# Mutations in a minibinder against a Dyadobacter carboxypeptidase regulatory-like domain-containing protein

Target sequence: MLLCSCIEDRTTIIFGRVVDQNQQPVDSIMIVVTGSKSLHAIPLTQTFSGKDGEYQINMDVEKNYVMLNVNIPPYSIGNPKLYTRYKVSKTQKNGQQINTCCFADIGKKTQWDFELGPK

Starting minibinder sequence: GLLYEYVDENNDVRVELYDDGDNLLVKVYWKGETYTFTVDPRAFVDPDADPDAKDYDIQVQKSDDGDVLLVSVYYAGTLRVYNRFIPRQ

Co-folded model of the target and the binder:
Amino acid sequence: MLLCSCIEDRTTIIFGRVVDQNQQPVDSIMIVVTGSKSLHAIPLTQTFSGKDGEYQINMDVEKNYVMLNVNIPPYSIGNPKLYTRYKVSKTQKNGQQINTCCFADIGKKTQWDFELGPK
Amino acid sequence: GLLYEYVDENNDVRVELYDDGDNLLVKVYWKGETYTFTVDPRAFVDPDADPDAKDYDIQVQKSDDGDVLLVSVYYAGTLRVYNRFIPRQ
Repeated sequence: MLLCSCIEDRTTIIFGRVVDQNQQPVDSIMIVVTGSKSLHAIPLTQTFSGKDGEYQINMDVEKNYVMLNVNIPPYSIGNPKLYTRYKVSKTQKNGQQINTCCFADIGKKTQWDFELGPK
Repeated sequence: GLLYEYVDENNDVRVELYDDGDNLLVKVYWKGETYTFTVDPRAFVDPDADPDAKDYDIQVQKSDDGDVLLVSVYYAGTLRVYNRFIPRQ
């Protein structure tokens, strides 16, 4: 079976690590990728940081979404470790500390790293 | 009265939450502009939330080019996400 080569490749990878202020990995933190169409943002997919604090999200982004952003939402039931213990204190994009956060380009691979401080 | 205030690390964005009696009033100060909108605190029911929570949280995200601001308001642990894109002319 031949797949049409004209299909737009919107395969997107978002990955990184979640650490505390002592640079120790923080596991079991939900990371959500949200897509924007018009004025509304819709959660598209989620994962949890692993024992090493690492996470990776692979997704094919539907063409009606124009922007992606990465969140660590303070959900009381869905993300309880964050909700009870932490807040995001610093972020890095592709290994660089940056004062903007946390958008990702559709069809590309973007690293977002999160440092969590105490709540 | 003022319920909660958020200022980002660069003092570039300020978000204020007010109780105006019937609604949650949100003011966003960014790039010399003020954006004001209201949230009905009962309009968002998150089945994964603690119904007795009374806390607030605000997350602000900016695009790399600085032209898009996303403000998420978490109210009473019950709001799953409230995202607002505030395009800049």

The site on this Dyadobacter protein combined a strand surface, including Ala41, Met67, Asn69 and Asn71, with loops bearing Pro73, Pro74 and Tyr75, and Asn99 to Phe103. A helix contributed Tyr83. The 89-residue binder met this surface through its fifth, sixth and seventh strands and nearby loops.

All structures and binding outcomes described here were computed, and none was measured in an assay. Each candidate was made by mutating the incumbent, the best binder so far, and was compared with it.

## p.Ser63Trp

Binder Ser63, in the loop after strand 5, lay against target Phe103. With the starting design as the baseline, p.Ser63Trp sharply lowered predicted affinity. No reliable binding mode emerged, suggesting that the position had too little room for an indole ring.

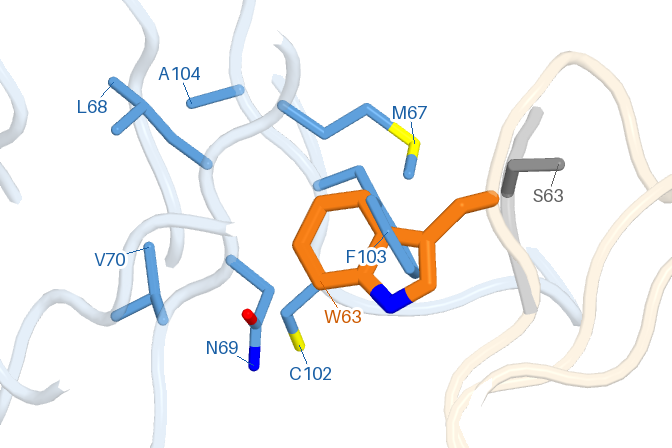
The p.Ser63Trp variant is overlaid on the earlier pose near target Met67 and Phe103, with the old side chain gray, the new one orange and target residues blue. These views use one predicted model apiece and draw its polar contacts as dashes; a bond that most other predictions lack is treated as absent in the text.

## p.Ser72Gln + p.Tyr74Phe

On binder strand 6, Ser72 had no persistent partner, while Tyr74 rested against target Pro73, Pro74 and Tyr75. The p.Ser72Gln + p.Tyr74Phe form was predicted to grip the target more tightly and became the incumbent.

Gln72 formed a hydrogen bond with target Asn71, and Phe74 preserved the ring's packing. Elsewhere, binder Gln61 engaged target Cys102, and binder Arg80 left target Tyr75. Either the amide's longer reach or the more hydrophobic ring could have helped, but neither mutation was tested alone.

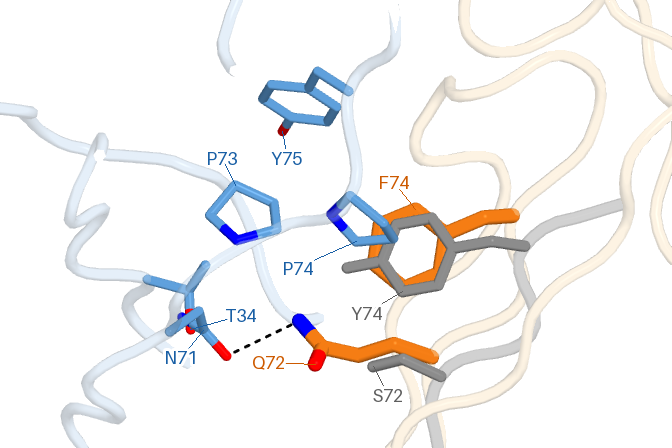
The mutations p.Ser72Gln + p.Tyr74Phe are shown with target Asn71, Pro73, Pro74 and Tyr75.

## p.Phe74Thr

Binder Phe74 covered target Pro73, Pro74 and Tyr75. Under p.Phe74Thr, the modelled interaction was strongly disfavoured. Threonine still met target Pro74 and Tyr75 but lost Pro73. Proline rings pack well against aromatic faces, which a short, polar side chain probably could not replace.

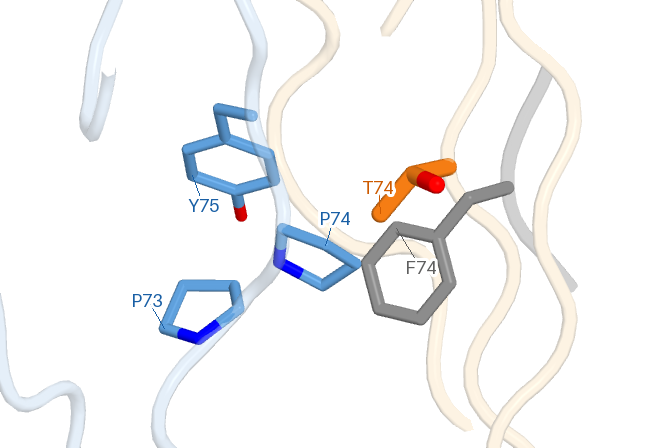
The p.Phe74Thr mutation appears beside target Pro73, Pro74 and Tyr75.

## p.Leu70His

Leu70, on binder strand 6, leaned on target Asn69. For p.Leu70His, computed affinity relative to the incumbent fell steeply. The binder could not be placed with confidence, so no new contacts could be assigned. A rigid, polar imidazole may have fitted poorly where an aliphatic side chain had packed.

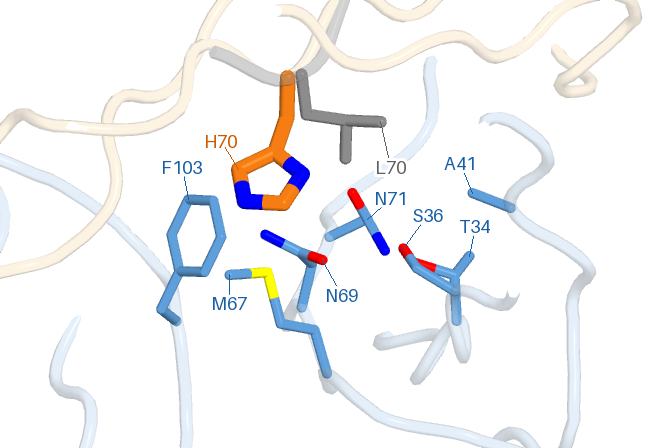
The p.Leu70His variant is superimposed on the earlier pose among target Met67, Asn69, Asn71 and Phe103.

## p.Asp57Pro

Asp57, on binder strand 5, touched target Pro74. The predicted affinity of p.Asp57Pro appeared far lower than the incumbent's, and no dependable complex was obtained. Proline lacks a backbone amide hydrogen and restricts the chain's geometry, so it may have distorted a strand that carried much of the interface.

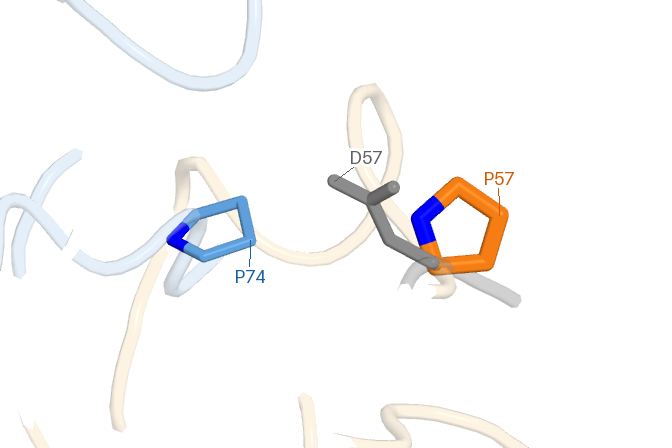
The p.Asp57Pro variant is laid onto the earlier pose beside target Pro74.

## p.Phe44Leu + p.Ala49Arg

The binder loop residues Phe44 and Ala49 made no lasting contact with the target. By prediction, p.Phe44Leu + p.Ala49Arg was likely a wash, and the incumbent was retained. Although binder Asp55 gained packing against target Tyr83, neither new side chain found a stable partner, consistent with positions outside the interface.

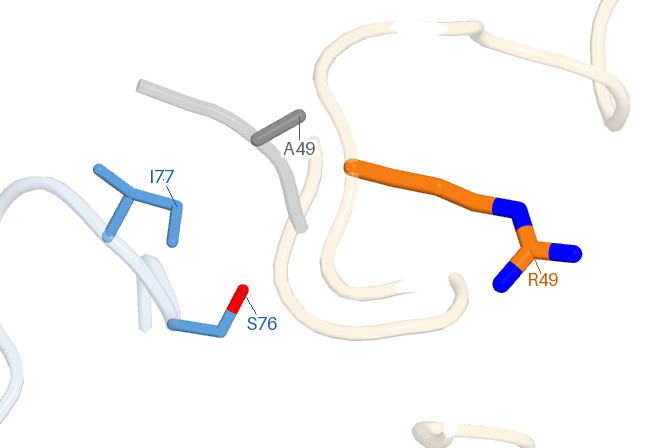
The p.Ala49Arg mutation is shown with target Ser76 and Ile77.

## p.Asp55Leu + p.Asp57Val

On binder strand 5, Asp55 hydrogen-bonded to target Tyr83, and Asp57 adjoined target Pro74. Against the incumbent, p.Asp55Leu + p.Asp57Val lowered predicted affinity. Val57 kept the proline contact, whereas Leu55 had no regular partner. Losing an acceptor for the tyrosine hydroxyl was a plausible cause, although the paired mutations left the blame unresolved.

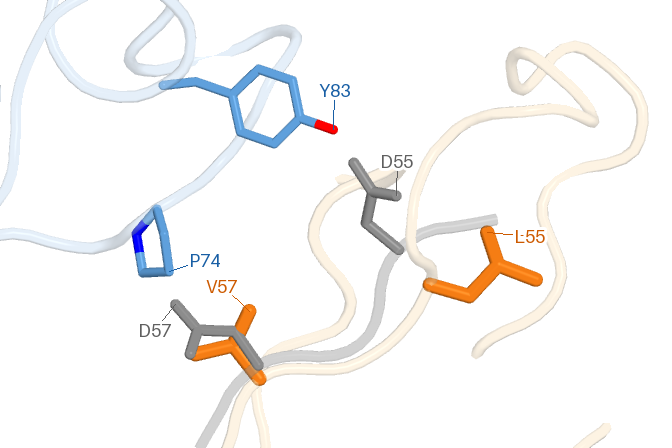
The mutations p.Asp55Leu + p.Asp57Val appear with target Pro74 and Tyr83.

## p.Phe74Leu

The ring of binder Phe74 spanned target Pro73 to Tyr75. The p.Phe74Leu form was expected to grip the target less tightly. Leucine only grazed target Pro74 and Tyr75. Taken with the threonine candidate, this suggested that the loop needed a broad, flat partner and that hydrophobicity alone was insufficient.

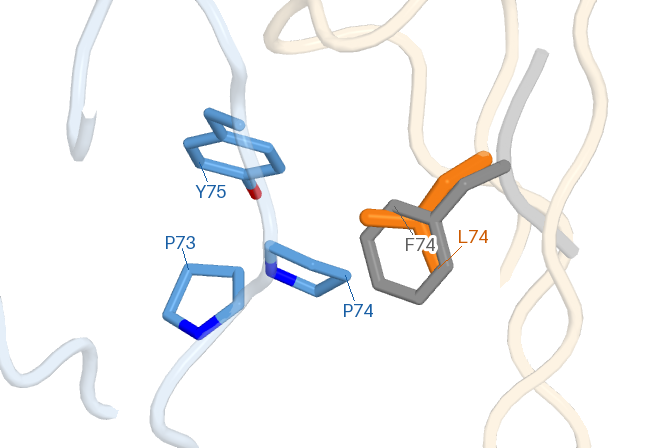
The p.Phe74Leu mutation is drawn with target Pro73, Pro74 and Tyr75.

## p.Lys62Ser

Lys62, on binder strand 5, shared a backbone hydrogen bond with target Cys101. Under p.Lys62Ser, the modelled interaction was strongly favoured, and this candidate became the incumbent.

Serine retained the backbone bond. Binder Asn10 now packed against target Asn99, binder Asn11 bonded to that residue's backbone, and binder Gln59 gained a hydrogen bond to target Asn71. Removing a long, charged side chain may have let the target loop settle closer to the binder.

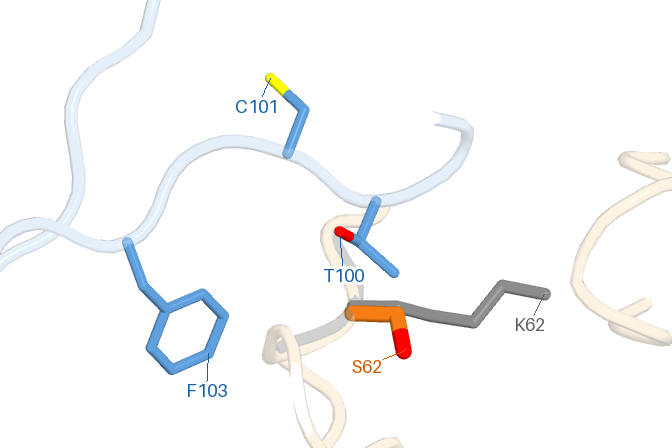
The p.Lys62Ser mutation is shown beside target Thr100, Cys101 and Phe103.

## p.Ser63Tyr + p.Phe85Ser

Binder Ser63 abutted target Phe103. Phe85, on binder strand 7, nestled among target Ser36, Leu39, Ala41, Met67, Asn69 and Phe103, with a backbone hydrogen bond to Leu39. The prediction marked p.Ser63Tyr + p.Phe85Ser as a likely major setback. No credible arrangement of the complex resulted. Crowding at position 63, as suspected for tryptophan, or loss of the ring's broad packing at 85 could each have been responsible.

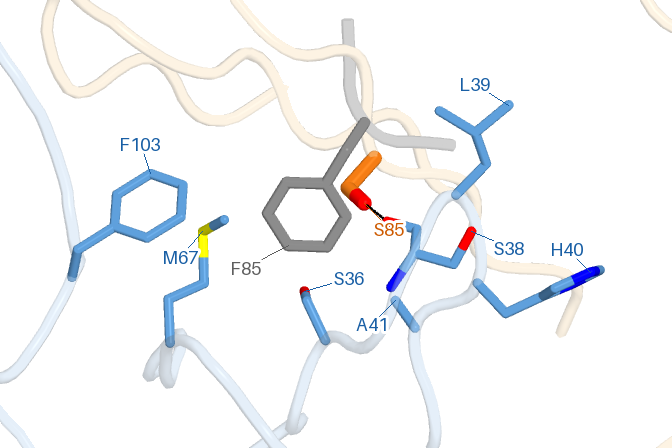
The p.Phe85Ser mutation appears among target Ser36, Leu39, Ala41, Met67 and Phe103.

## p.Gln59Leu

Gln59, on binder strand 5, hydrogen-bonded to target Asn71 and the backbone of target Ile72. With the incumbent as the baseline, p.Gln59Leu greatly lowered computed affinity. Leucine instead lay against target Pro74, and several loop contacts shifted, with binder Ala76 losing its backbone pairing to target Ser76. A hydrocarbon side chain probably left the amide's former partners unsatisfied.

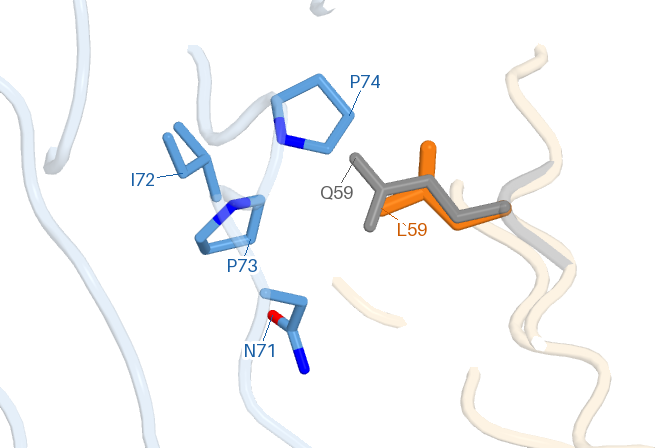
The p.Gln59Leu mutation is drawn with target Asn71, Ile72, Pro73 and Pro74.

## p.Asn10Asp

The binder loop residue Asn10 rested on target Asn99. The p.Asn10Asp form was predicted to hold the target less tightly. Aspartate kept that contact, but binder Gln59 lost its bond to target Asn71, and bonding to target Ser76 moved from binder Ala76 to Gly77. The added charge may have been costly to shield from water, although the local contacts did not explain the result.

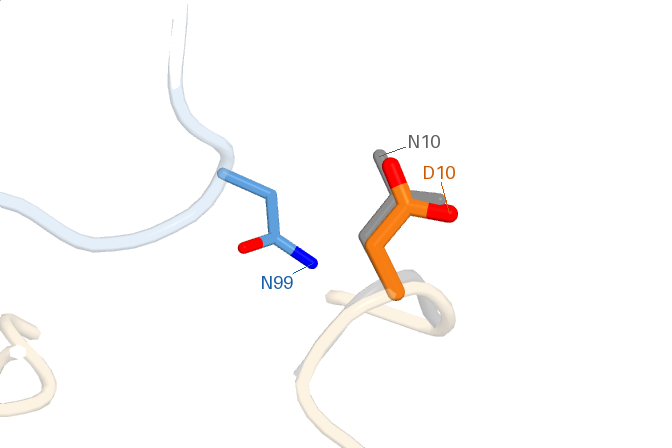
The p.Asn10Asp mutation is shown next to target Asn99.

## p.Leu70Ser

Binder Leu70 sat against target Asn69. Under p.Leu70Ser, the computed interaction was heavily disfavoured. Serine scarcely reached target Asn69 and Phe103. Despite some new loop contacts, hydrogen bonds from binder Gln59, Gln61 and Asp64 to target Asn71, Cys102 and Thr100, respectively, disappeared. Leucine's nonpolar bulk may therefore have supported the surrounding polar network.

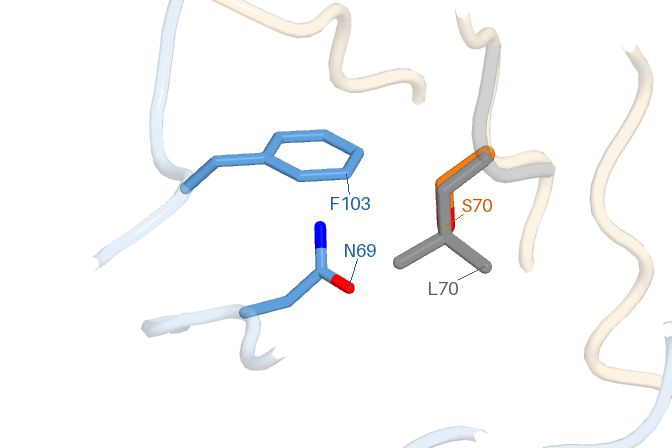
The p.Leu70Ser mutation appears with target Asn69 and Phe103.

## p.Asn10Thr

Binder Asn10 bordered target Asn99. For p.Asn10Thr, predicted affinity relative to the incumbent fell. Threonine maintained the contact, while binder Val81 parted from target Pro43. As with aspartate, the local packing offered no clear explanation, though both candidates pointed to a preference for the neutral amide.

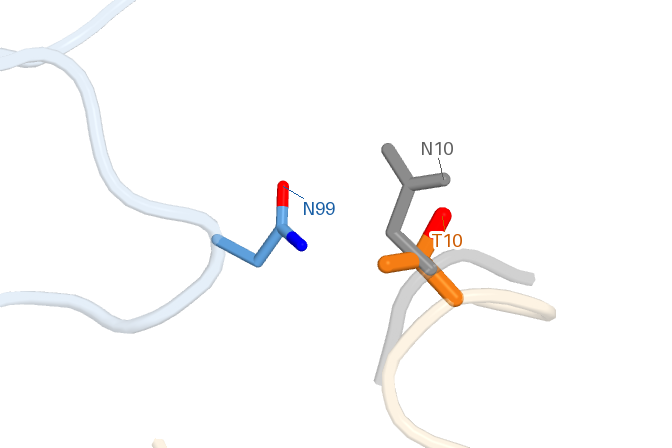
The p.Asn10Thr mutation is drawn beside target Asn99.

## p.Leu70Tyr + p.Phe85Tyr

Binder Leu70 contacted target Asn69, and binder Phe85 occupied the patch around target Ala41, Met67 and Phe103. The modelled affinity of p.Leu70Tyr + p.Phe85Tyr seemed lower than the incumbent's.

Tyr70 hydrogen-bonded to target Thr34 and extended its packing to Ala41 and Phe103. Tyr85 kept the earlier contacts, reached target His40 and bonded to target Asn69. However, binder Gln59 and Ala76 lost their bonds to target Asn71 and Ser76, respectively. The added bulk may have displaced neighbouring interactions, but the individual effects were not separated.

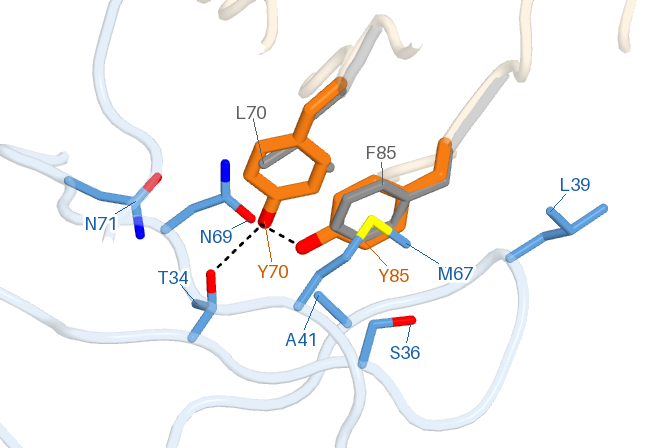
The mutations p.Leu70Tyr + p.Phe85Tyr are shown with target Thr34, Ala41, Met67 and Asn69.

## p.Leu79Met

Leu79, in the binder loop after strand 6, touched target Tyr75. By prediction, p.Leu79Met was likely an improvement, and it was carried forward. Methionine retained that packing, reached target Met30 and Gly78, and bonded through its backbone to Tyr75. Binder Asn11 also gained packing against target Asn99. The longer, unbranched side chain probably followed the target surface more closely.

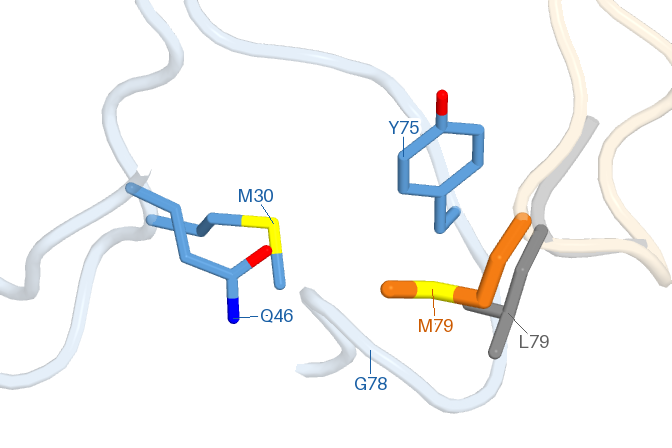
The p.Leu79Met mutation appears among target Met30, Gln46, Tyr75 and Gly78.

## p.Gln61Ser + p.Met79Gly

Gln61, on binder strand 5, hydrogen-bonded to target Asn69 and the backbones of target Val70 and Cys102, while lying against Cys101 and Cys102. Binder Met79 engaged target Met30, Tyr75 and Gly78. Against the incumbent, p.Gln61Ser + p.Met79Gly sharply lowered predicted affinity.

Ser61 bonded to target Asn69 and the Cys101 backbone and touched Phe103, but lost Val70 and Cys102. Gly79 merely brushed target Tyr75. Both truncations plausibly contributed, in unknown proportions.

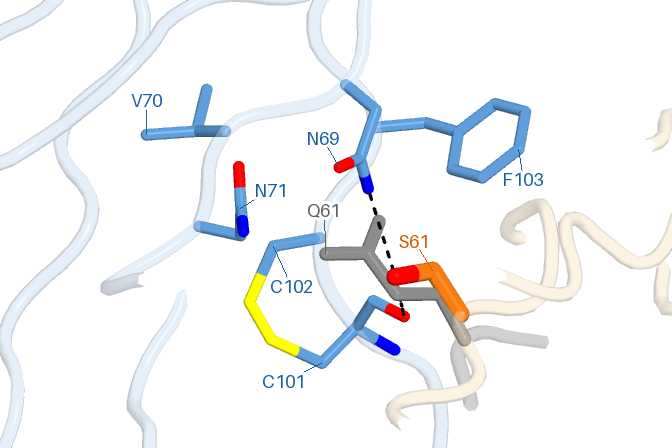
The p.Gln61Ser mutation is drawn with target Asn69, Val70, Cys101, Cys102 and Phe103.

## The final design and the target's preferences

The best design carried p.Lys62Ser + p.Ser72Gln + p.Tyr74Phe + p.Leu79Met. Its interface was modelled with confidence, and its predicted binding was far better than that of the start.

Final sequence: GLLYEYVDENNDVRVELYDDGDNLLVKVYWKGETYTFTVDPRAFVDPDADPDAKDYDIQVQSSDDGDVLLVQVFYAGTMRVYNRFIPRQ

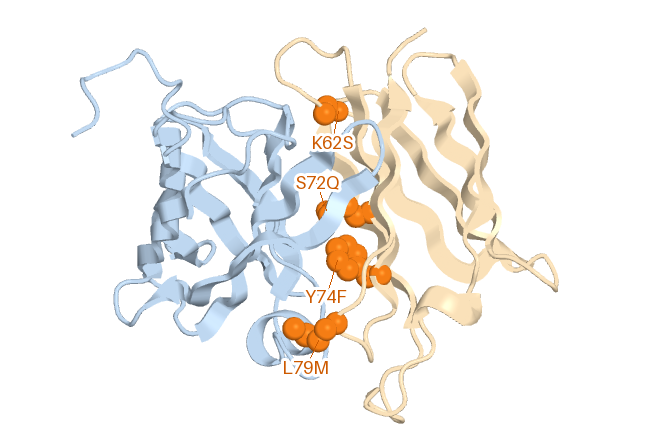
The whole final complex is shown with the target pale blue, the binder pale orange and side chains that differ from the start as orange spheres.

The predictions favoured a polar strand 5 on the binder. Long amides at Gln59 and Gln61 reached target Asn69, Asn71 and nearby backbone groups, while binder Asp55 bonded to target Tyr83. Small residues at binder positions 62 and 63 suited the target loop from Thr100 to Phe103, and asparagine was preferred at position 10, opposite target Asn99.

Around this network, the models favoured nonpolar side chains of particular shapes: leucine at 70 against target Asn69, phenylalanine at 74 over target Pro73 to Tyr75, and methionine at 79 reaching target Met30. Binder Phe85 covered the patch around target Met67 and Phe103, though it was never mutated alone. The value of binder Gln72 remained uncertain, since its hydrogen bond was absent from the final interface.

The predictions argued against proline at binder position 57, a large ring at 63, small or polar replacements at 70, loss of the ring at 74, and exchanging the hydrogen-bonding side chains of strand 5 for hydrophobic ones.